The target is the beta subunit of an aromatic-ring-hydroxylating dioxygenase from Algihabitans albus.

Target sequence: MDPATQLRALPDDLALRIAVEDFYARYVEIADDPQRLEVWPDLFTEDGQYRVLPQENWQQGWPLALVRAESRGMLKDRVSAAQGINTYTPRVMRHLVSNIRCSGGSEGEIETKACFAVFETMIDEPSRVFATGLYRDRLVEETDGVLRLREHIVVLDNDLVPNSIVYPL

Starting nanobody, numbered sequentially like the target: QVQLVESGGGLVQPGRSLRLSCAASGYTLIDALLAWYRQAPGKQRELVASISSDDETGYADSVKGRFTISRDNGKNTVYLQMNSLKPEDTAVYYCNVRGRGYWGQGTQVTVSS

Structure prediction before any mutation:
């Protein structure tokens, strides 16, 4: 058997992978734009779940979170509270999302796994790592044809979080 | 300055109970994700129990059903009720505010005949 012929096999879910990759591109464009913070909750379904977990809790199978919101409404409240704080030092935030895997889940949901890194660059300082970890997400295509997060679980590699944890991860 | 102070440790016989307390000063625990860790001699520190700001809890398999974590936000304190103690529970117990790196100095629990 020719090894090159074996390497030509394509996954059944190629279109699904492209759609998921396009979703994460849109996610980070919004999350990294400080003028688009009010749009970030619209990436979620109305009942969308957002959790930021320490790695040790994830490893134990515990849903115990550093940050938790249980609806788009709660995410909007979080954004409003963050925008009301005038102590935020100007900075550039940059998400990189990679190593994406996805599969169909129950009831038309898409389950995803990915790695992420967020870098922070402040005025007159070198870029530094803000956070690294894993995404464990559930996406749904809503009736308007838009993929949204039913669940966004952010598993942090290092559970030491900066004072600006309000920043979308 | 943030301080976490554990208390309630001691020497007890197997099958008995202890209640550990961890009082915080310089930091308000109401929104915090809190944990108890323990470290036995020659072993790595291990996560024992955790409690979220919404009072959801998680327990290591070795203590599930015997230990209970709780919090009193009015007293700015987290507790660990330890029932049916076994010799393998012997360790220094630490409280921790997850996400902030705040640790107490630890309290010794020794379970022996």
């Amino acid at each position: 058997m020719d090894p090159a012929t074996q390497l030509r096999a394509l996954p059944d879910d190629l279109a699904l992978r492209i759609a998921v990759e396009d979703f994460y591109a849109r996610y980070v464009e919004i999350a990294d734009d400080p003028q688009r913070l009010e749009v970030w909750p619209d990436l979620f379904t109305e009942d969308g779940q957002y959790r930021v977990l320490p790695q040790e809790n994830w490893q134990q199978g515990w849903p115990l979170a550093l940050v938790r919101a249980e609806s788009r409404g709660m995410l909007k409240d979080r954004v409003s509270a963050a925008q009301g704080i005038n102590t935020y030092t100007p900075r550039v935030m940059r998400h990189l999302v990679s190593n994406i895997r996805c599969s169909g889940g129950s009831e038309g949901e898409i389950e995803t796994k990915a790695c992420f890194a967020v870098f922070e660059t402040m005025i007159d300082e070198p870029s530094r790592v803000f956070a690294t970890g894993l995404y464990r997400d559930r996406l749904v295509e809503e009736t308007d044809g838009v993929l949204r997060l039913r669940e966004h679980i952010v598993v942090l590699d290092n559970d030491l979080v900066p004072n600006s944890i309000v920043y979308p991860l | 300055q943030v301080q976490l102070v554990e208390s309630g440790g001691g020497l007890v016989q197997p099958g008995r109970s202890l209640r550990l307390s961890c009082a915080a000063s310089g930091y308000t625990l109401i929104d915090a994700l809190l944990a108890w860790y323990r470290q036995a001699p020659g072993k790595q520190r291990e996560l024992v129990a955790s409690i979220s700001s919404d009072d959801e809890t998680g327990y290591a398999d070795s203590v599930k059903g015997r230990f209970t974590i709780s919090r009193d936000n009015g007293k700015n304190t987290v507790y660990l009720q330890m029932n049916s103690l076994k010799p393998e529970d012997t360790a220094v117990y630490y409280c921790n505010v997850r996400g902030r790196g705040y640790w107490g100095q630890g309290t010794q629990v020794t379970v022996s005949s």

All structures and binding effects described here were computed, and none was measured in a laboratory.

## Round 1

We began with three binder mutations: Thr57Ser in CDR2, and Arg98Gln and Arg100Gln in CDR3. Thr57 had grazed the target's Leu64. Arg98 had rested on target Pro54 and formed salt bridges with target Glu56 and Asp159, while Arg100 had hydrogen-bonded to target Asn163.

Predicted affinity was much higher, and this variant became the incumbent. Gln98 kept the Pro54 contact and traded the salt bridges for a hydrogen bond to target Asn57. Ser57 still grazed Leu64, and Gln100 only brushed target residues 159 to 161. A neutral amide may suit position 98 better than a partly buried charge, though no mutation was tested alone.

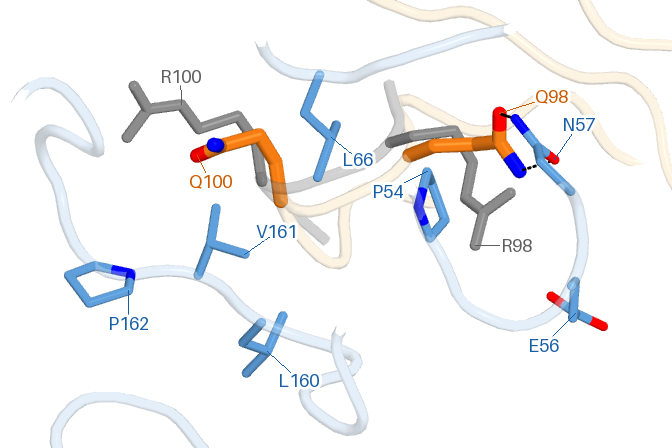
Arg98Gln and Arg100Gln near target Pro54, Glu56, Asn57 and Val161, with old side chains gray, new ones orange and target residues blue. In every panel, a dashed line is a polar contact in that particular model; some don't hold up in repeat predictions, and the text doesn't count them.

## Round 2

Next came Glu56Phe, Gly58Asn, Gln98Asn and Gly99His. The binder's Glu56 had paired with target Arg68, and Gly58 had lightly touched target Trp62 and Leu64. Gln98 had met target Pro54 and Asn57, and Gly99 had made a backbone hydrogen bond with target Val161.

The variant had far lower predicted affinity and could not be placed reliably. Phenylalanine cannot form a salt bridge, and asparagine may be too short to replace Gln98.

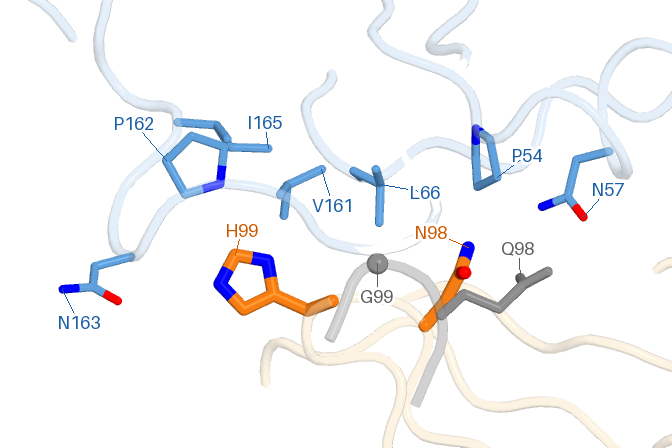
Gly99His and Gln98Asn overlaid on the incumbent's pose, near target Pro54, Asn57 and Val161.

## Round 3

Gly58Val and Tyr59Leu altered two binder residues at the edge of target Trp62, while Gln98Leu replaced the partner of target Asn57.

Predicted affinity was much lower, with no dependable binding geometry. Leucine is close to glutamine in size but has no side-chain hydrogen bond to offer, which may have mattered alongside the CDR2 changes.

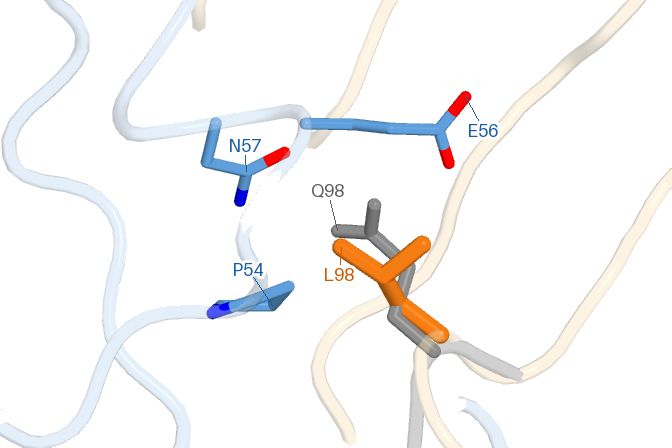
Gln98Leu overlaid on the incumbent's pose, near target Pro54, Glu56 and Asn57.

## Round 4

This round combined Gly58Asp, Tyr59Arg and Gly99Leu. The first two positions had skimmed target Trp62, and Gly99 had held target Val161 through its backbone.

Predicted affinity was essentially unchanged, so the incumbent stayed. Asp58 settled against Trp62, and Arg59 only grazed it. Leu99 kept the backbone bond and reached target Pro54, Leu66, Leu156 and Asn158. There was evidently room for leucine on this largely hydrophobic patch, but the added contacts brought no net gain.

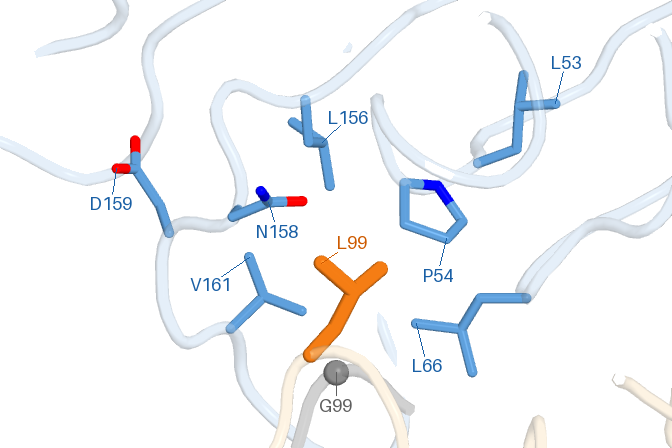
Gly99Leu among target Pro54, Leu66, Leu156, Asn158 and Val161.

## Round 5

The mutations were Ser50Lys, Gly58Arg, Tyr59Leu and Gly99Asn. In CDR2, Ser50 had lain against target Trp62, with Gly58 and Tyr59 touching it more faintly. Gly99 had bonded to the backbone of target Val161.

This combination gave far lower predicted affinity and an uncertain placement. Two long, charged side chains may have crowded the tryptophan, and asparagine may have suited the patch beside position 99 less well than leucine.

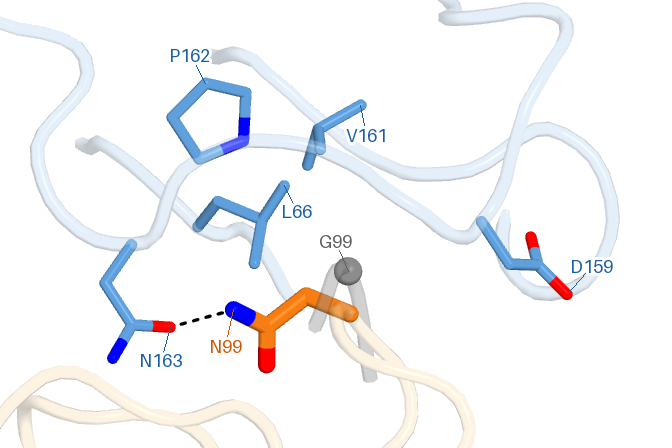
Gly99Asn near target Leu66, Asp159 and Val161.

## Round 6

Here we had Ser52Tyr, Gly58Arg, Tyr59Gly and Gly99Tyr. Binder Ser52 had brushed target Leu64, Gly58 and Tyr59 had bordered target Trp62, and Gly99 had paired with target Val161.

Predicted affinity came out much lower, and no convincing pose emerged. Three small residues had become large at once, so crowding is a plausible explanation.

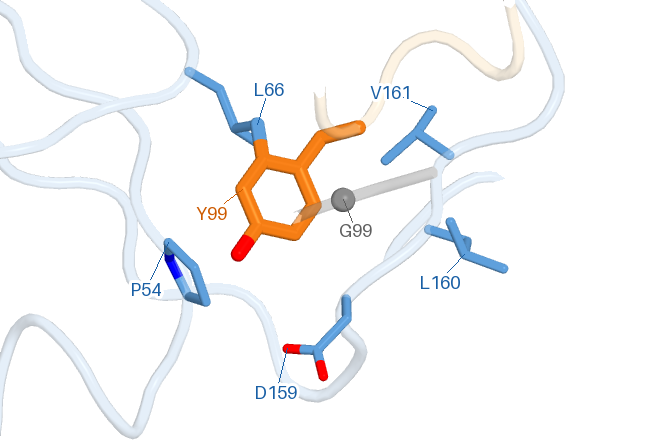
Gly99Tyr near target Pro54, Leu66 and Val161.

## Round 7

Ile30Ser and Asp31Asn changed CDR1 residues that had no lasting contact with the target. With them came Gln98Met, at the position touching target Pro54 and Asn57.

The result was far lower predicted affinity, without a trustworthy pose. Methionine has glutamine's reach but lacks its amide, again suggesting that the bond to Asn57 mattered. An indirect effect through the shape of CDR1 remains possible.

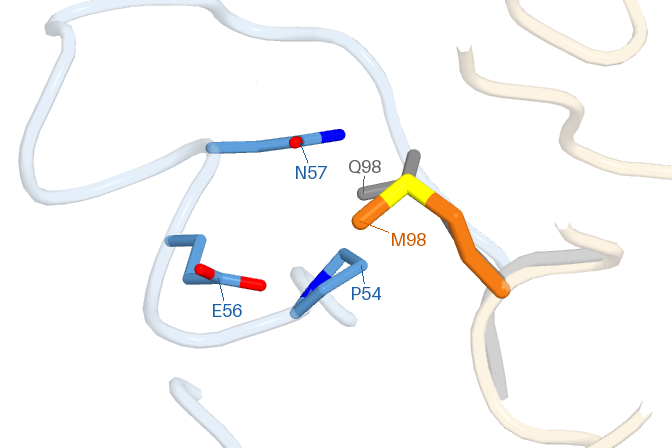
Gln98Met overlaid on the incumbent's pose, near target Pro54, Glu56 and Asn57.

## Round 8

We then saw Leu33Gln, Ser50Asp and Tyr59Asp. Leu33, in CDR1, had nestled against target Pro54, Leu64, Ala65 and Leu66. Ser50 and, more loosely, Tyr59 had touched target Trp62.

Predicted affinity was again much lower, and the binder's position was unresolved. Burying an amide and carboxylates against this nonpolar surface would probably cost them their water with little in return.

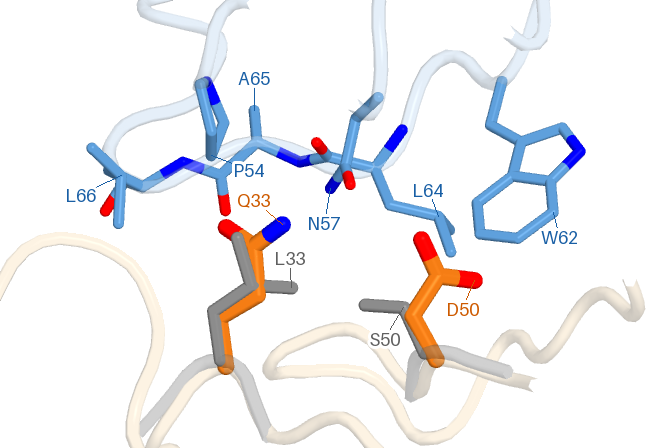
Leu33Gln and Ser50Asp overlaid on the incumbent's pose, near target Pro54, Trp62, Leu64 and Leu66.

## Round 9

Ser57Asp, Gly58Ala, Tyr59Ala and Gly101Asp all changed peripheral binder residues. The CDR2 trio had grazed target Trp62 or Leu64, and Gly101 had grazed target Leu160.

The variant's predicted affinity was far lower. Yet Ala58 now leaned on Trp62, Asp101 leaned on Leu160, and binder Gln100 gained a backbone hydrogen bond with target Asp159. Positions 57 and 59 kept their faint contacts. These contacts do not explain the loss, although placing aspartates beside leucines may have carried a cost.

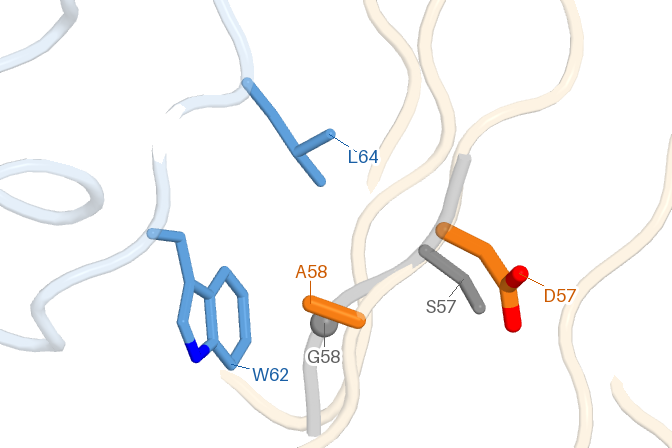
Gly58Ala and Ser57Asp beside target Trp62 and Leu64.

## Round 10

This set was Leu33Ile, Glu56Gln, Gly99Trp and Gly101Asn. Leu33 had occupied the target patch around Leu66, and binder Glu56 had paired with target Arg68. Gly99 and Gly101 had met target Val161 and Leu160, respectively.

Much lower predicted affinity followed, with no reliable pose. The lost charge pair, the altered branching at 33 or the bulk of tryptophan could each have contributed.

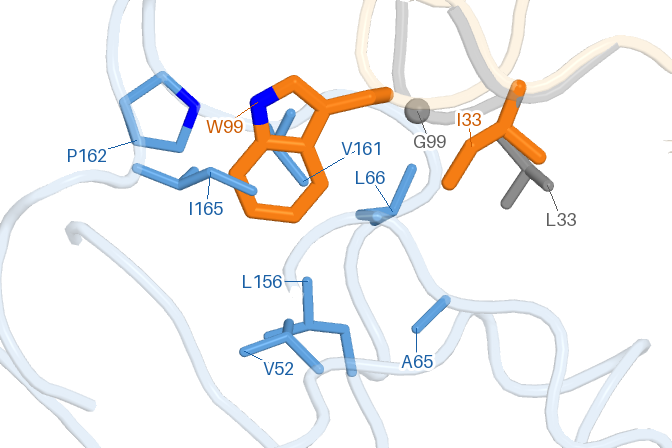
Gly99Trp and Leu33Ile overlaid on the incumbent's pose, near target Ala65, Leu66, Leu156 and Val161.

## Round 11

Leu33Tyr, Glu56Tyr and Tyr59Phe put aromatic rings at three binder positions. The old residues had contacted the target's Pro54 and Leu64-to-Leu66 patch, Arg68 and Trp62, respectively.

Predicted affinity was far lower, and the complex was poorly defined. Tyr59Phe removed only a hydroxyl, so likelier causes were an oversized ring at 33 or the loss of the salt bridge to Arg68.

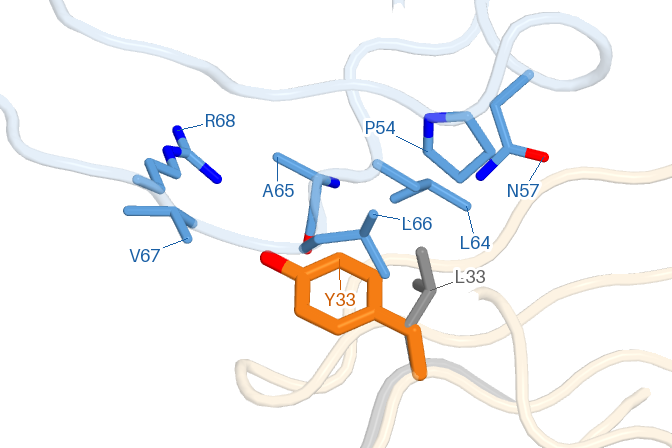
Leu33Tyr overlaid on the incumbent's pose, near target Pro54, Leu64, Leu66 and Arg68.

## Round 12

Leu33Ile returned, this time with Tyr59Arg and Gly101Arg. Leu33 had sat against target Pro54 and Leu64 through Leu66, while the other two had brushed target Trp62 and Leu160.

Compared with the incumbent, predicted affinity was much lower, and the pose was doubtful. Arg59 had been tolerated in round 4, which points toward the other mutations. Isoleucine branches closer to the backbone than leucine and may fit this patch poorly, but Arg101 cannot be excluded.

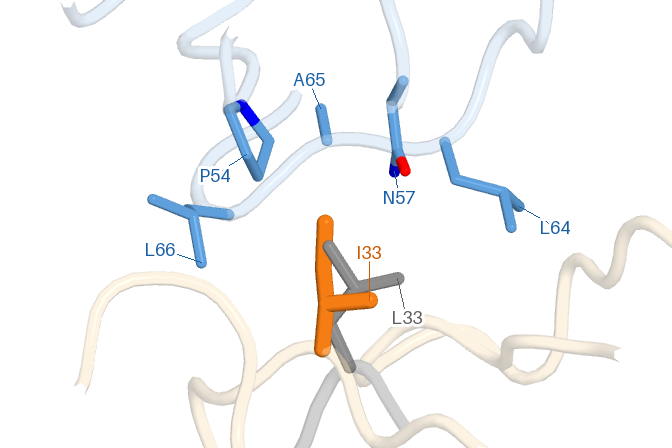
Leu33Ile near target Pro54, Leu64, Ala65 and Leu66.

## Round 13

The next variant carried Leu33Tyr, Ser50Glu and Ser57Asp. Leu33 and Ser50 had covered the target surface spanning Pro54, Trp62 and Leu64 through Leu66, with binder Ser57 at the rim of Leu64.

It had far lower predicted affinity and no settled placement. A larger ring and two new negative charges probably matched this hydrophobic surface badly.

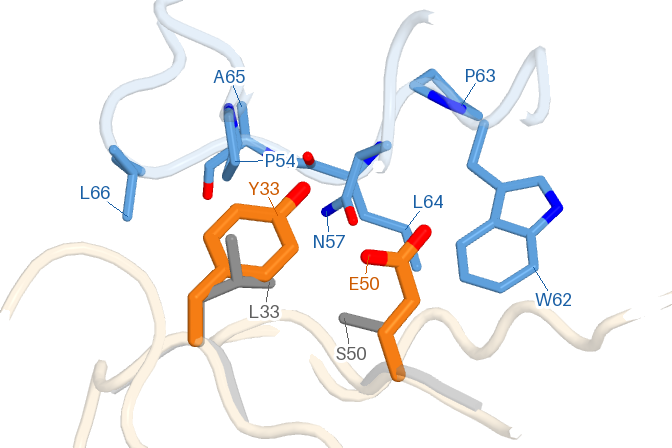
Leu33Tyr and Ser50Glu overlaid on the incumbent's pose, near target Pro54, Trp62, Leu64 and Leu66.

## Round 14

Ser50Asn, Ile51Val, Ser52Arg and Gly58Arg all lay in CDR2. Ser50 had rested on target Trp62, and the others had lightly touched target Leu64, with Gly58 also reaching Trp62.

Predicted affinity proved much lower, leaving no credible pose. The arginines added bulk, and the one at 52 may have been repelled by the target's nearby Arg68.

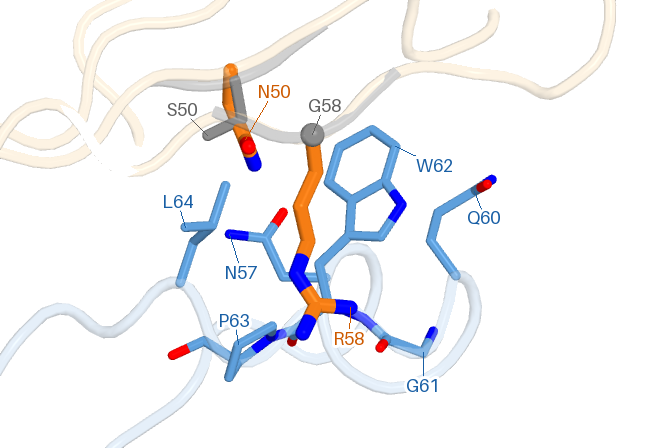
Ser50Asn and Gly58Arg overlaid on the incumbent's pose, near target Asn57, Trp62 and Leu64.

## Round 15

This round brought Thr28Ser, Ser50Val, Ser52Asp and Gln100Arg, which restored the starting residue. Thr28 had made no persistent target contact. Ser50 had lain on target Trp62, Ser52 had grazed target Leu64, and Gln100 had skimmed target residues 159 to 161.

Predicted affinity was higher, and the variant became the new incumbent. Val50 contacted both Trp62 and Leu64, while Asp52 pressed against Leu64 and formed a salt bridge with target Arg68. Binder Asp54 also paired with Arg68, which binder Glu56 now only brushed. Ser28 stayed clear of the target, and Arg100 touched it as faintly as glutamine had.

The gain plausibly came from a compact hydrophobic group on the nonpolar surface and an acid beside the arginine, though their shares cannot be separated.

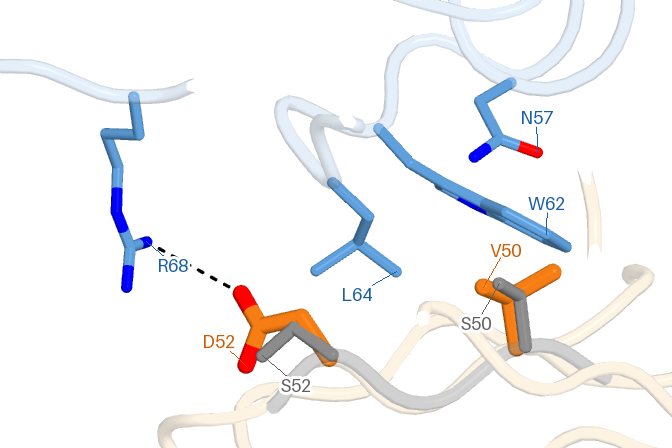
Ser50Val and Ser52Asp near target Trp62, Leu64 and Arg68.

## Round 16

Val50Tyr, Glu56Met, Ser57Val and Tyr59Phe were made on the new incumbent. Val50 had sat against target Trp62 and Leu64. Binder Glu56 had grazed target Leu64 and Arg68, Ser57 had grazed Leu64, and Tyr59 had grazed Trp62.

Predicted affinity was far lower, and the variant could not be positioned with any certainty. Tyrosine may be too large for the space valine filled, and methionine removed a negative charge near Arg68.

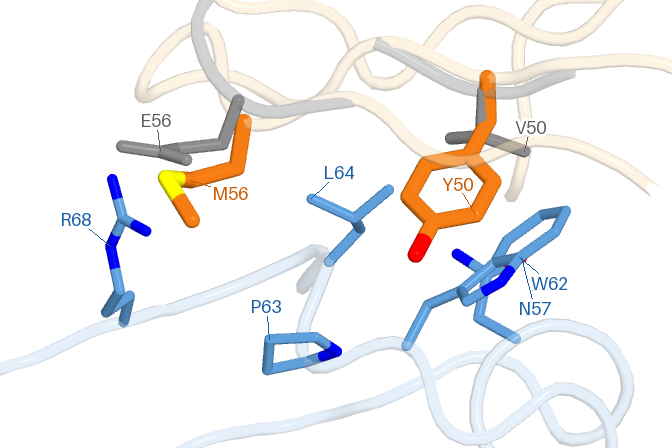
Val50Tyr and Glu56Met overlaid on the incumbent's pose, near target Trp62, Leu64 and Arg68.

## What the predictions favor

The best design was that of round 15, with much higher predicted affinity than the start and a moderately confident modelled interface. It carried forward Thr28Ser, Ser50Val, Ser52Asp, Thr57Ser and Arg98Gln.

Final sequence: QVQLVESGGGLVQPGRSLRLSCAASGYSLIDALLAWYRQAPGKQRELVAVIDSDDESGYADSVKGRFTISRDNGKNTVYLQMNSLKPEDTAVYYCNVQGRGYWGQGTQVTVSS

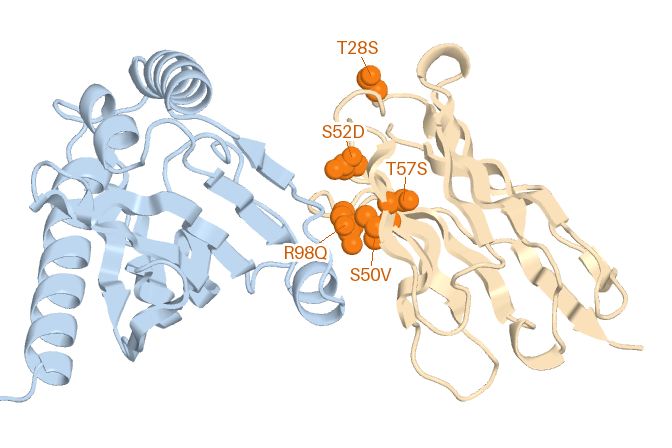
The final complex, with the target pale blue, the binder pale orange and side chains that differ from the start as orange spheres.

The predictions favor modestly sized hydrophobic side chains at the center: binder Leu33 against target Pro54 and Leu64 through Leu66, and Val50 against target Trp62 and Leu64. In the framework, Leu47 adds contact with target Trp62 and Glu56, and Tyr37 hydrogen-bonds to that glutamate.

Around this center, they favor matched polar partners: binder Asp52 and Asp54 for target Arg68, Gln98 for target Asn57, and the backbone of residue 99 for target Val161. Glycine sufficed at 99, and leucine was tolerated.

Since mutations always came in groups, the cautions are inferences. The predictions argue against replacing the binder's Leu33 or Gln98, removing the acid at its position 56, putting charged or bulky residues at 50, or using large side chains at 52. They also disfavored arginine at 58 and aromatic rings at 99.